# A nanobody against a BrnT family toxin

The starting design is a nanobody (VHH) modelled against the strands, helices and an exposed loop of a bacterial BrnT family toxin.

Target: MDVYFVLNGVTFVWNEEKAWINPSNHDGVTFQQATEAFFDPFLVVVDASRNDEQRDAVIGLDRRWNLLYVVYIERENDIIRIISARKATRKEREYYES

Starting binder: EVQLVESGGGVVQPGGSLRLSCAASGFTVSDYHLYWYRQAAGIERELIASILIANIKWYVDSVKGRFTISRDNSENTMYLQMNSLRAEDTGLYYCAAQPRRVSEGKKFYWGQGTLVTVSS

Computed backbone of the complex, before any changes:
Amino acid sequence: MDVYFVLNGVTFVWNEEKAWINPSNHDGVTFQQATEAFFDPFLVVVDASRNDEQRDAVIGLDRRWNLLYVVYIERENDIIRIISARKATRKEREYYES
Amino acid sequence: EVQLVESGGGVVQPGGSLRLSCAASGFTVSDYHLYWYRQAAGIERELIASILIANIKWYVDSVKGRFTISRDNSENTMYLQMNSLRAEDTGLYYCAAQPRRVSEGKKFYWGQGTLVTVSS
């Protein structure tokens, strides 16, 4: 079941079950928290493709200044589907800050 | 060669409006994060607005509700609509661009600036 979430006029969508599971798999990171990273003006986009599925990820700061790694798909009408979210690794932080 | 050229600056009364343009060449605006900065005399440049992935827009609090950033991909041009201008908006306005994808590099490209003066 898809959940729709609006933040700052931007529509995000995600699978309800994946959102429920994500914090337990990723140190408490929620999909609601992950939406905040898309409003980091200095976010960067990296390839996150897996098993021949083409995906991108944002590396960006949430409102609490945690650096997140958020796998997403851009849909028509500027809708963003969040697939998974976690804190960035130290290597990813160094890359973001370089 | 990447180039950004700003235009549309001028003198306007408080409460007035201006529309700034940033014409891009050497890259496609839809592949880049796009930014407006401003610089008042004696102050460091301040990021005031951006367009990111999925047309996500960000604004510094001091311009929220008054300024609107936009992009026209067919004209390869970015705009800043500035309404309800105040004296503190006076400054040199720069457009800037950086590739969206890290694989394309992290280099920031800058225009030369266009002057906005808000005075009675």

Numbering is sequential along each chain, not by an antibody scheme. The binder's CDR1 and framework meet the target loop P41–L43, CDR2 covers a largely hydrophobic patch around target F38, Y72 and I80, and CDR3 pairs with the target strand at V45. Nothing here is measured: the structures are predictions, and every effect on binding reflects a model's assessment of the interface.

## 1. A54→S and V102→Y

In CDR2, A54 touches target E74, D78 and I80, and its backbone hydrogen-bonds to E74. In CDR3, V102 pairs with the backbone of target V45 amid V44, V46 and Y95. Replacing both is predicted to impair binding severely. No reliable pose emerges, so neither replacement can be singled out.

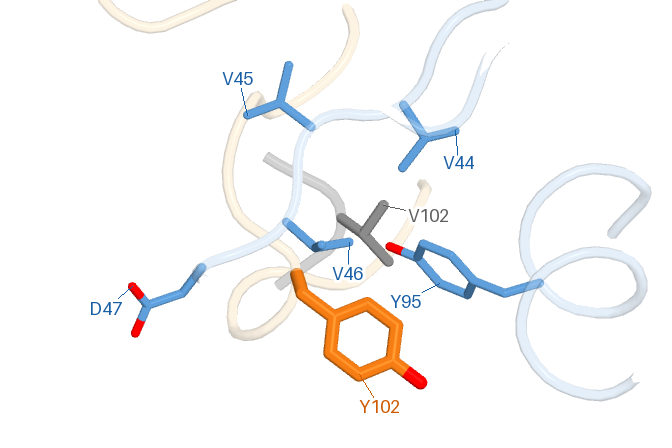
V102→Y near target V44–D47 and Y95, with the old side chain gray, the new one orange and the target blue. These views use one predicted model apiece and draw its polar contacts as dashes; the description keeps to bonds found in a majority of the models.

## 2. L52→N

L52 in CDR2 rests against target P41 and L43. With asparagine, predicted affinity decreases sharply. The binder cannot be placed with confidence, although the loss of nonpolar contact is a plausible cause.

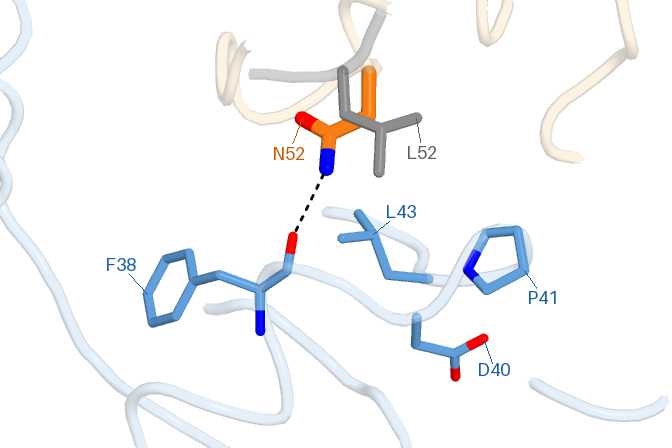
L52→N near target F38, P41 and L43.

## 3. S50→Y and A54→Y

Both CDR2 residues are small: S50 grazes target P41, and A54 sits against target E74, D78 and I80. This candidate is a far poorer predicted binder. The added rings may crowd the interface, but there is no dependable pose to confirm it.

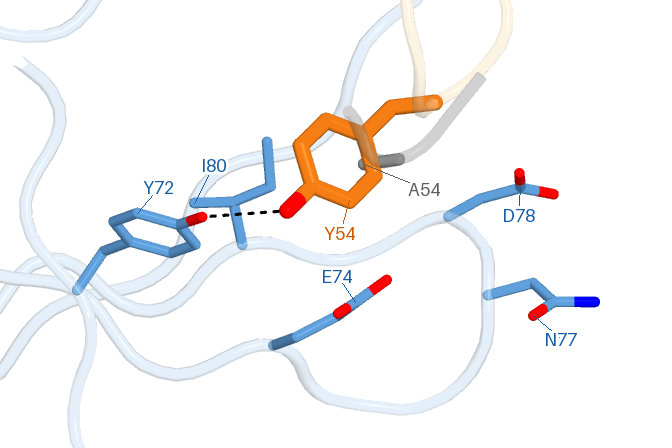
A54→Y near target Y72, E74, D78 and I80.

## 4. K106→V

K106 in CDR3 hydrogen-bonds to the backbone of target Y95, Y96 and S98. Predicted affinity is about the same with valine, and the parent stays. Valine only brushes target S98, suggesting that these bonds at the chain's end contribute little.

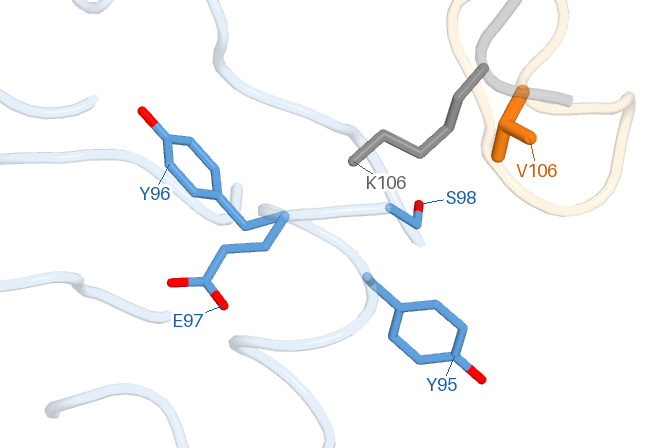
K106→V beside target Y95–S98.

## 5. R101→K

R101 in CDR3 forms a salt bridge with target D56. The replacement leaves predicted binding essentially unchanged and is not kept. Lysine preserves the bridge and touches target V45, so either cation seems to serve.

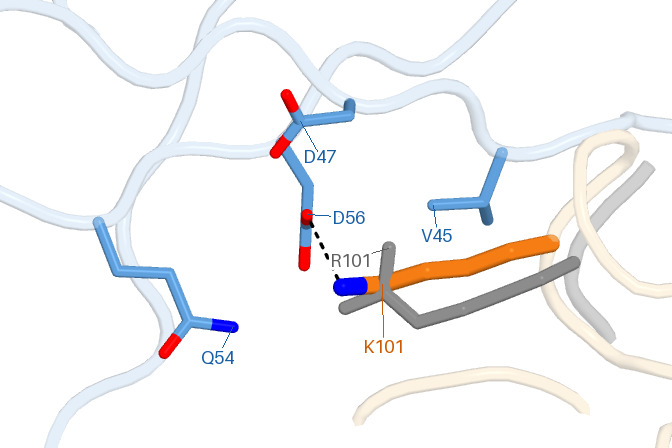
R101→K near target V45 and D56.

## 6. H33→Y

H33 in CDR1 lies against target L43. Tyrosine is predicted to impair binding. It contacts target V45 instead, and binder V102 loses its backbone pairing there. The larger ring may disturb CDR3, outweighing new contacts by binder I53 and R101.

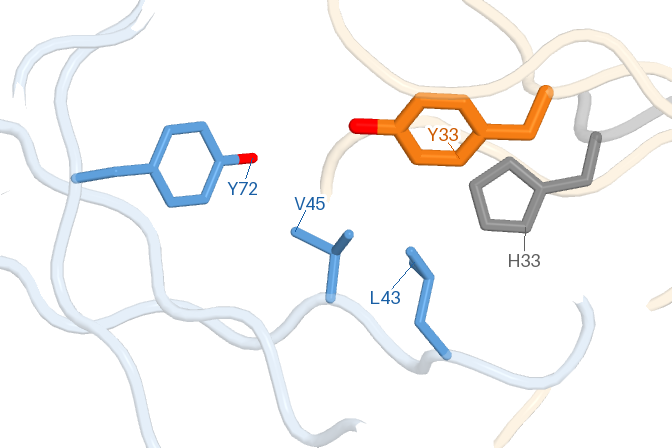
H33→Y near target L43, V45 and Y72.

## 7. R101→Y

The binder arginine that pairs with target D56 gives way to a neutral aromatic residue. Predicted affinity increases, and this candidate becomes the parent. Y101 hydrogen-bonds to target D56 and lies across V45 and V46, while binder R100 takes over the salt bridge. The gain probably comes from covering nonpolar surface while keeping the carboxylate paired.

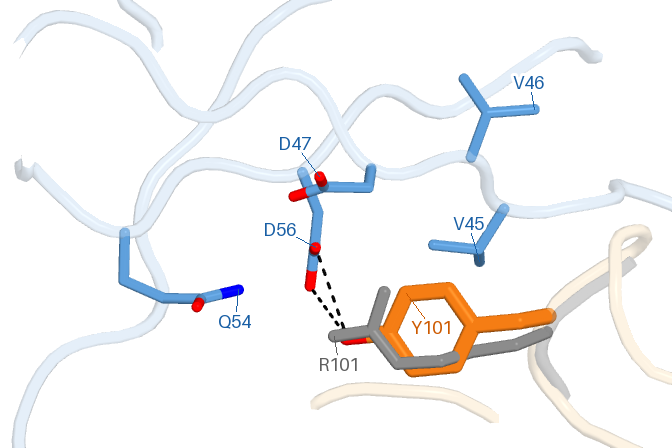
R101→Y near target V45, V46 and D56.

## 8. L52→N

With Y101 in place, binder L52 still touches target P41 and L43. The asparagine candidate is a poorer predicted binder. N52 hydrogen-bonds to the backbone of target F38, but binder I53 leaves target F38 and Y72, and binder A54 loses its bond to target E74. The new bond apparently does not repay those losses.

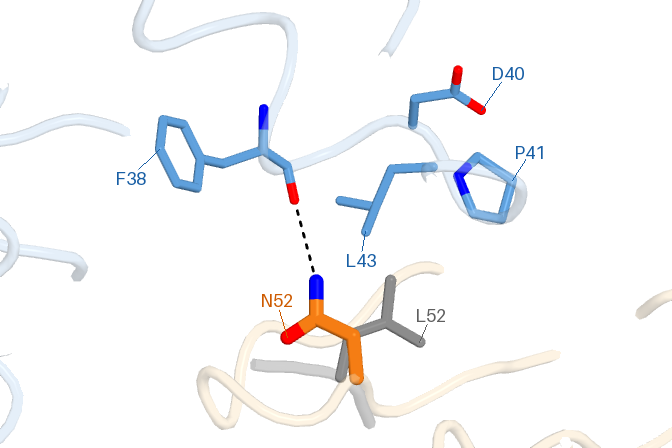
L52→N beside target F38, D40, P41 and L43.

## 9. H33→F and A54→F

Binder H33 contacts target L43, while binder A54 meets target E74, D78 and I80. Phenylalanine at both sites is predicted to impair binding greatly. F33 retains its contact and F54 reaches target Y72, E74 and I80, but binder Y35 and N55 lose their hydrogen bonds. The added bulk may displace these neighbours.

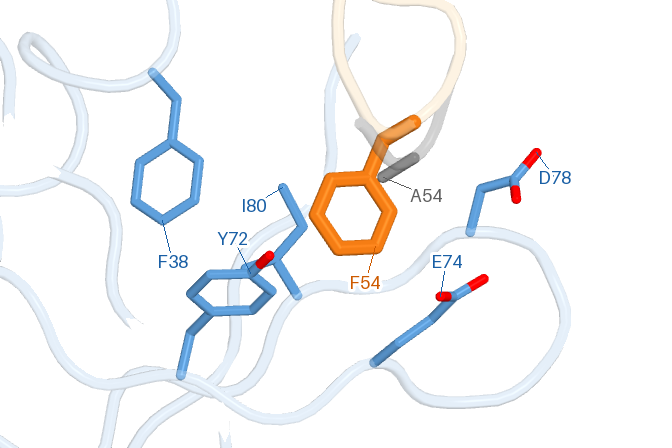
A54→F near target F38, Y72, E74 and I80.

## 10. A54→F

Here only the binder alanine beside target E74, D78 and I80 changes. Predicted affinity decreases steeply. The ring again meets target Y72, E74 and I80, without the backbone bond to E74, and CDR3 loses contacts with target V45, V46 and D56. In this parent, fitting the ring seems to pull the binder out of position.

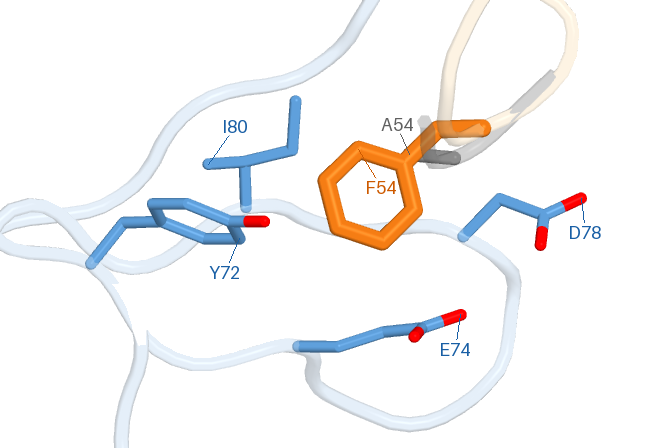
A54→F beside target Y72, E74, D78 and I80.

## 11. Y35→P and L52→N

Y35 in CDR1 hydrogen-bonds to the backbone of target P41, and binder L52 touches target P41 and L43. The result is a much poorer predicted binder. N52 makes the same trade as in candidate 8, while P35 has no lasting target contact. Proline removes the hydroxyl and may also distort the binder's own strand.

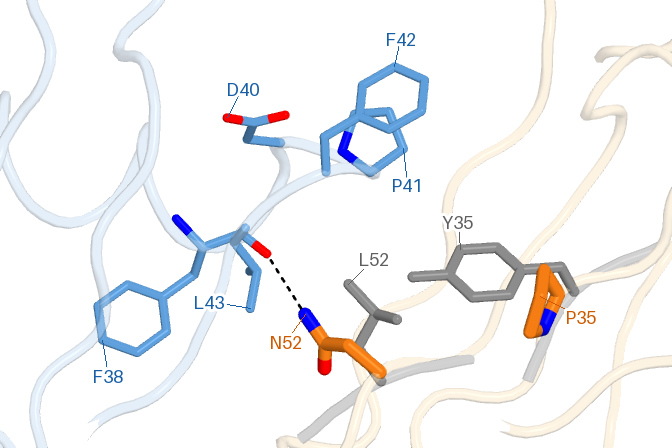
Y35→P and L52→N near target F38 and P41–L43.

## 12. Q98→R

Q98 in CDR3 makes no persistent contact with the target. Arginine is predicted to improve binding and joins Y101 in the parent. It hydrogen-bonds to the backbone of target F42 and L43, probably because its longer side chain reaches carbonyls that glutamine cannot.

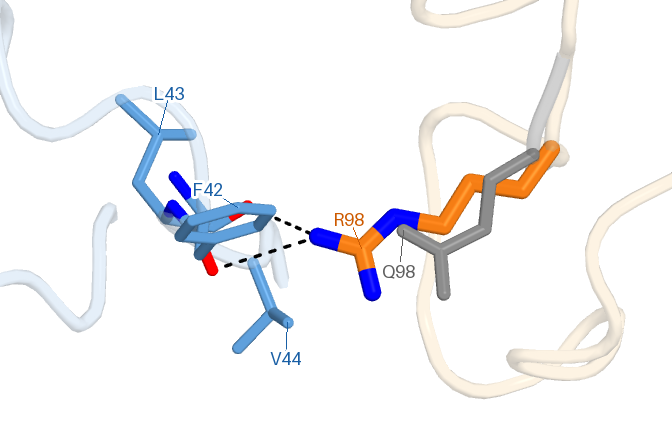
Q98→R beside target F42–V44.

## 13. N55→D and R98→G

N55 in CDR2 hydrogen-bonds to target D78, and binder R98 to the backbone of target F42 and L43. Predicted affinity decreases greatly when both are replaced. D55 puts a negative charge beside target D78, glycine loses the loop contacts, and hydrogen bonds from binder Y35 and A54 disappear. Repulsion and lost anchoring may both contribute.

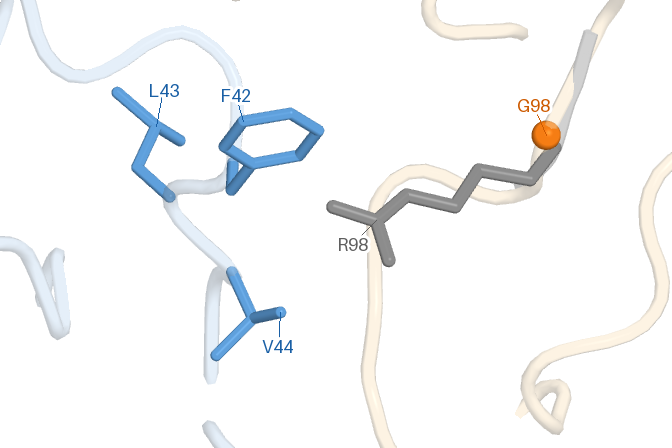
R98→G beside target F42–V44.

## 14. L52→N

The binder leucine against target P41 and L43 is now replaced in a parent carrying R98 and Y101. Predicted binding is about level, and the parent stays. N52 again bonds to the backbone of target F38, while CDR2 loses contacts with target Y72 and E74. Binder R98 may hold the target loop well enough to make leucine dispensable.

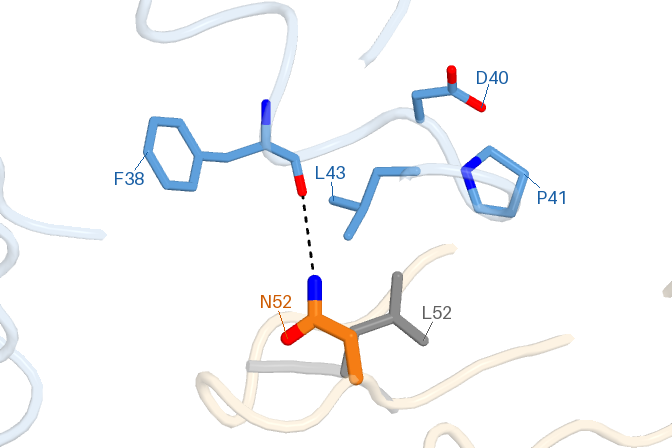
L52→N with target F38, P41 and L43.

## 15. S50→Q and R100→H

Binder S50 lightly touches target P41, while R100 in CDR3 lies on target V45 and forms a salt bridge with E74. This candidate is a far poorer predicted binder. Q50 bonds to the backbone of target F39 and H100 pairs with that of target V45, but the bridge is gone and binder L47 and W58 lose contacts with the target loop. Lost charge pairing, crowding or both could be responsible.

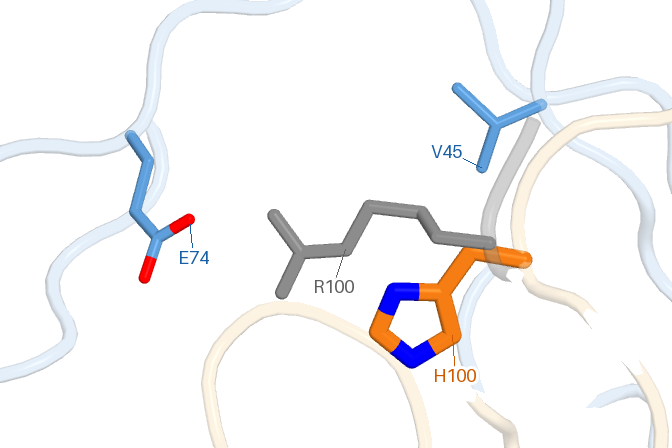
R100→H near target V45 and E74.

## 16. N55→T

Binder N55 touches target D78 and hydrogen-bonds to it. Threonine makes little difference to predicted affinity and is not carried forward. It keeps the contact without the bond, which suggests that the bond is optional, though nearby contacts also shift.

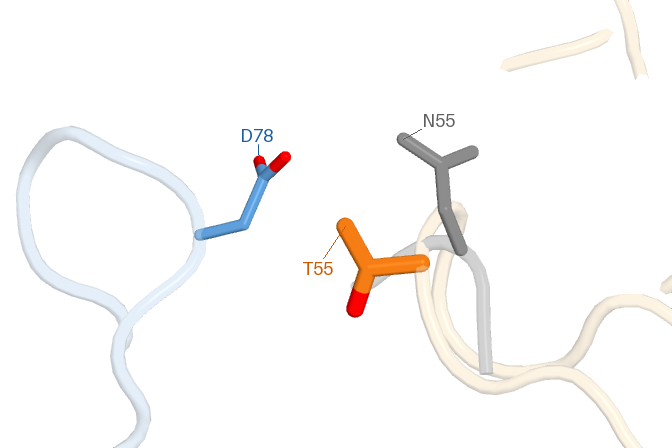
N55→T beside target D78.

## 17. L52→N and A54→F

In the parent, L52 rests on target P41 and L43, and A54 on target E74, D78 and I80. Together the replacements are predicted to improve binding, and both are kept. N52 bonds to the backbone of target F38, and F54 now reaches target F38, L43 and V58 as well as Y72, E74 and I80. Binder N55 leaves target D78.

In the predictions, N52 alone is neutral in this parent, and F54 alone is strongly harmful in an earlier one. Asparagine probably lets CDR2 shift so that the ring settles into the hydrophobic patch. However, F54 is never tried with R98 while L52 remains, so that cooperation is an inference.

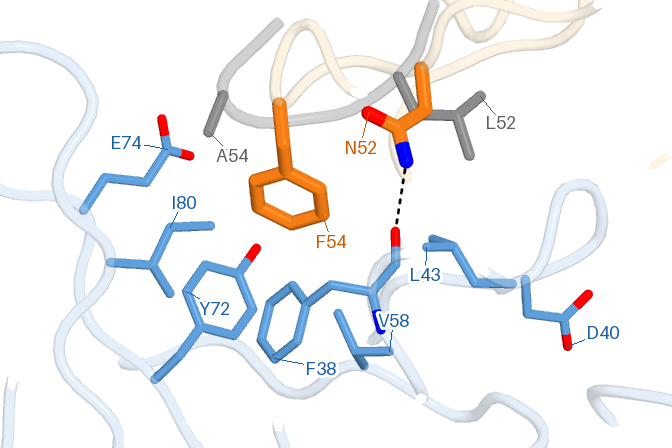
L52→N and A54→F among target F38, L43, V58, Y72 and I80.

## What the predictions favor

Candidate 17 is the best of the series and a far better predicted binder than the start. It carries L52→N, A54→F, Q98→R and R101→Y.

Final binder: EVQLVESGGGVVQPGGSLRLSCAASGFTVSDYHLYWYRQAAGIERELIASINIFNIKWYVDSVKGRFTISRDNSENTMYLQMNSLRAEDTGLYYCAARPRYVSEGKKFYWGQGTLVTVSS

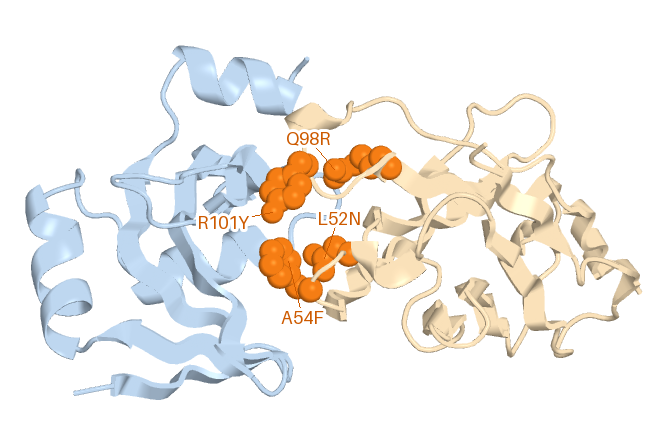
The final complex, with the target pale blue, the binder pale orange and the side chains that differ from the start as orange spheres.

The predictions favor aromatic cover of the target's nonpolar surfaces, supported by hydrogen bonds to its exposed backbone. Binder F54, accompanied by N52, occupies the patch around target F38, V58 and Y72. Binder R98 and Y35 bond to the target's P41–L43 loop, with binder L47 and W58 packed alongside. On the target strand at V45, the preferred binder residues are tyrosine at 101 and valine at 102, with arginine at 100 pairing with target D56 and E74.

Binder positions 55 and 106 appear more tolerant, accepting threonine and valine respectively. The predictions disfavor tyrosine at 33 and a large ring at 54 without N52 and R98. Proline at 35, bulk at 50 and an acid facing target D78 are also suspect, although each appears only alongside another replacement.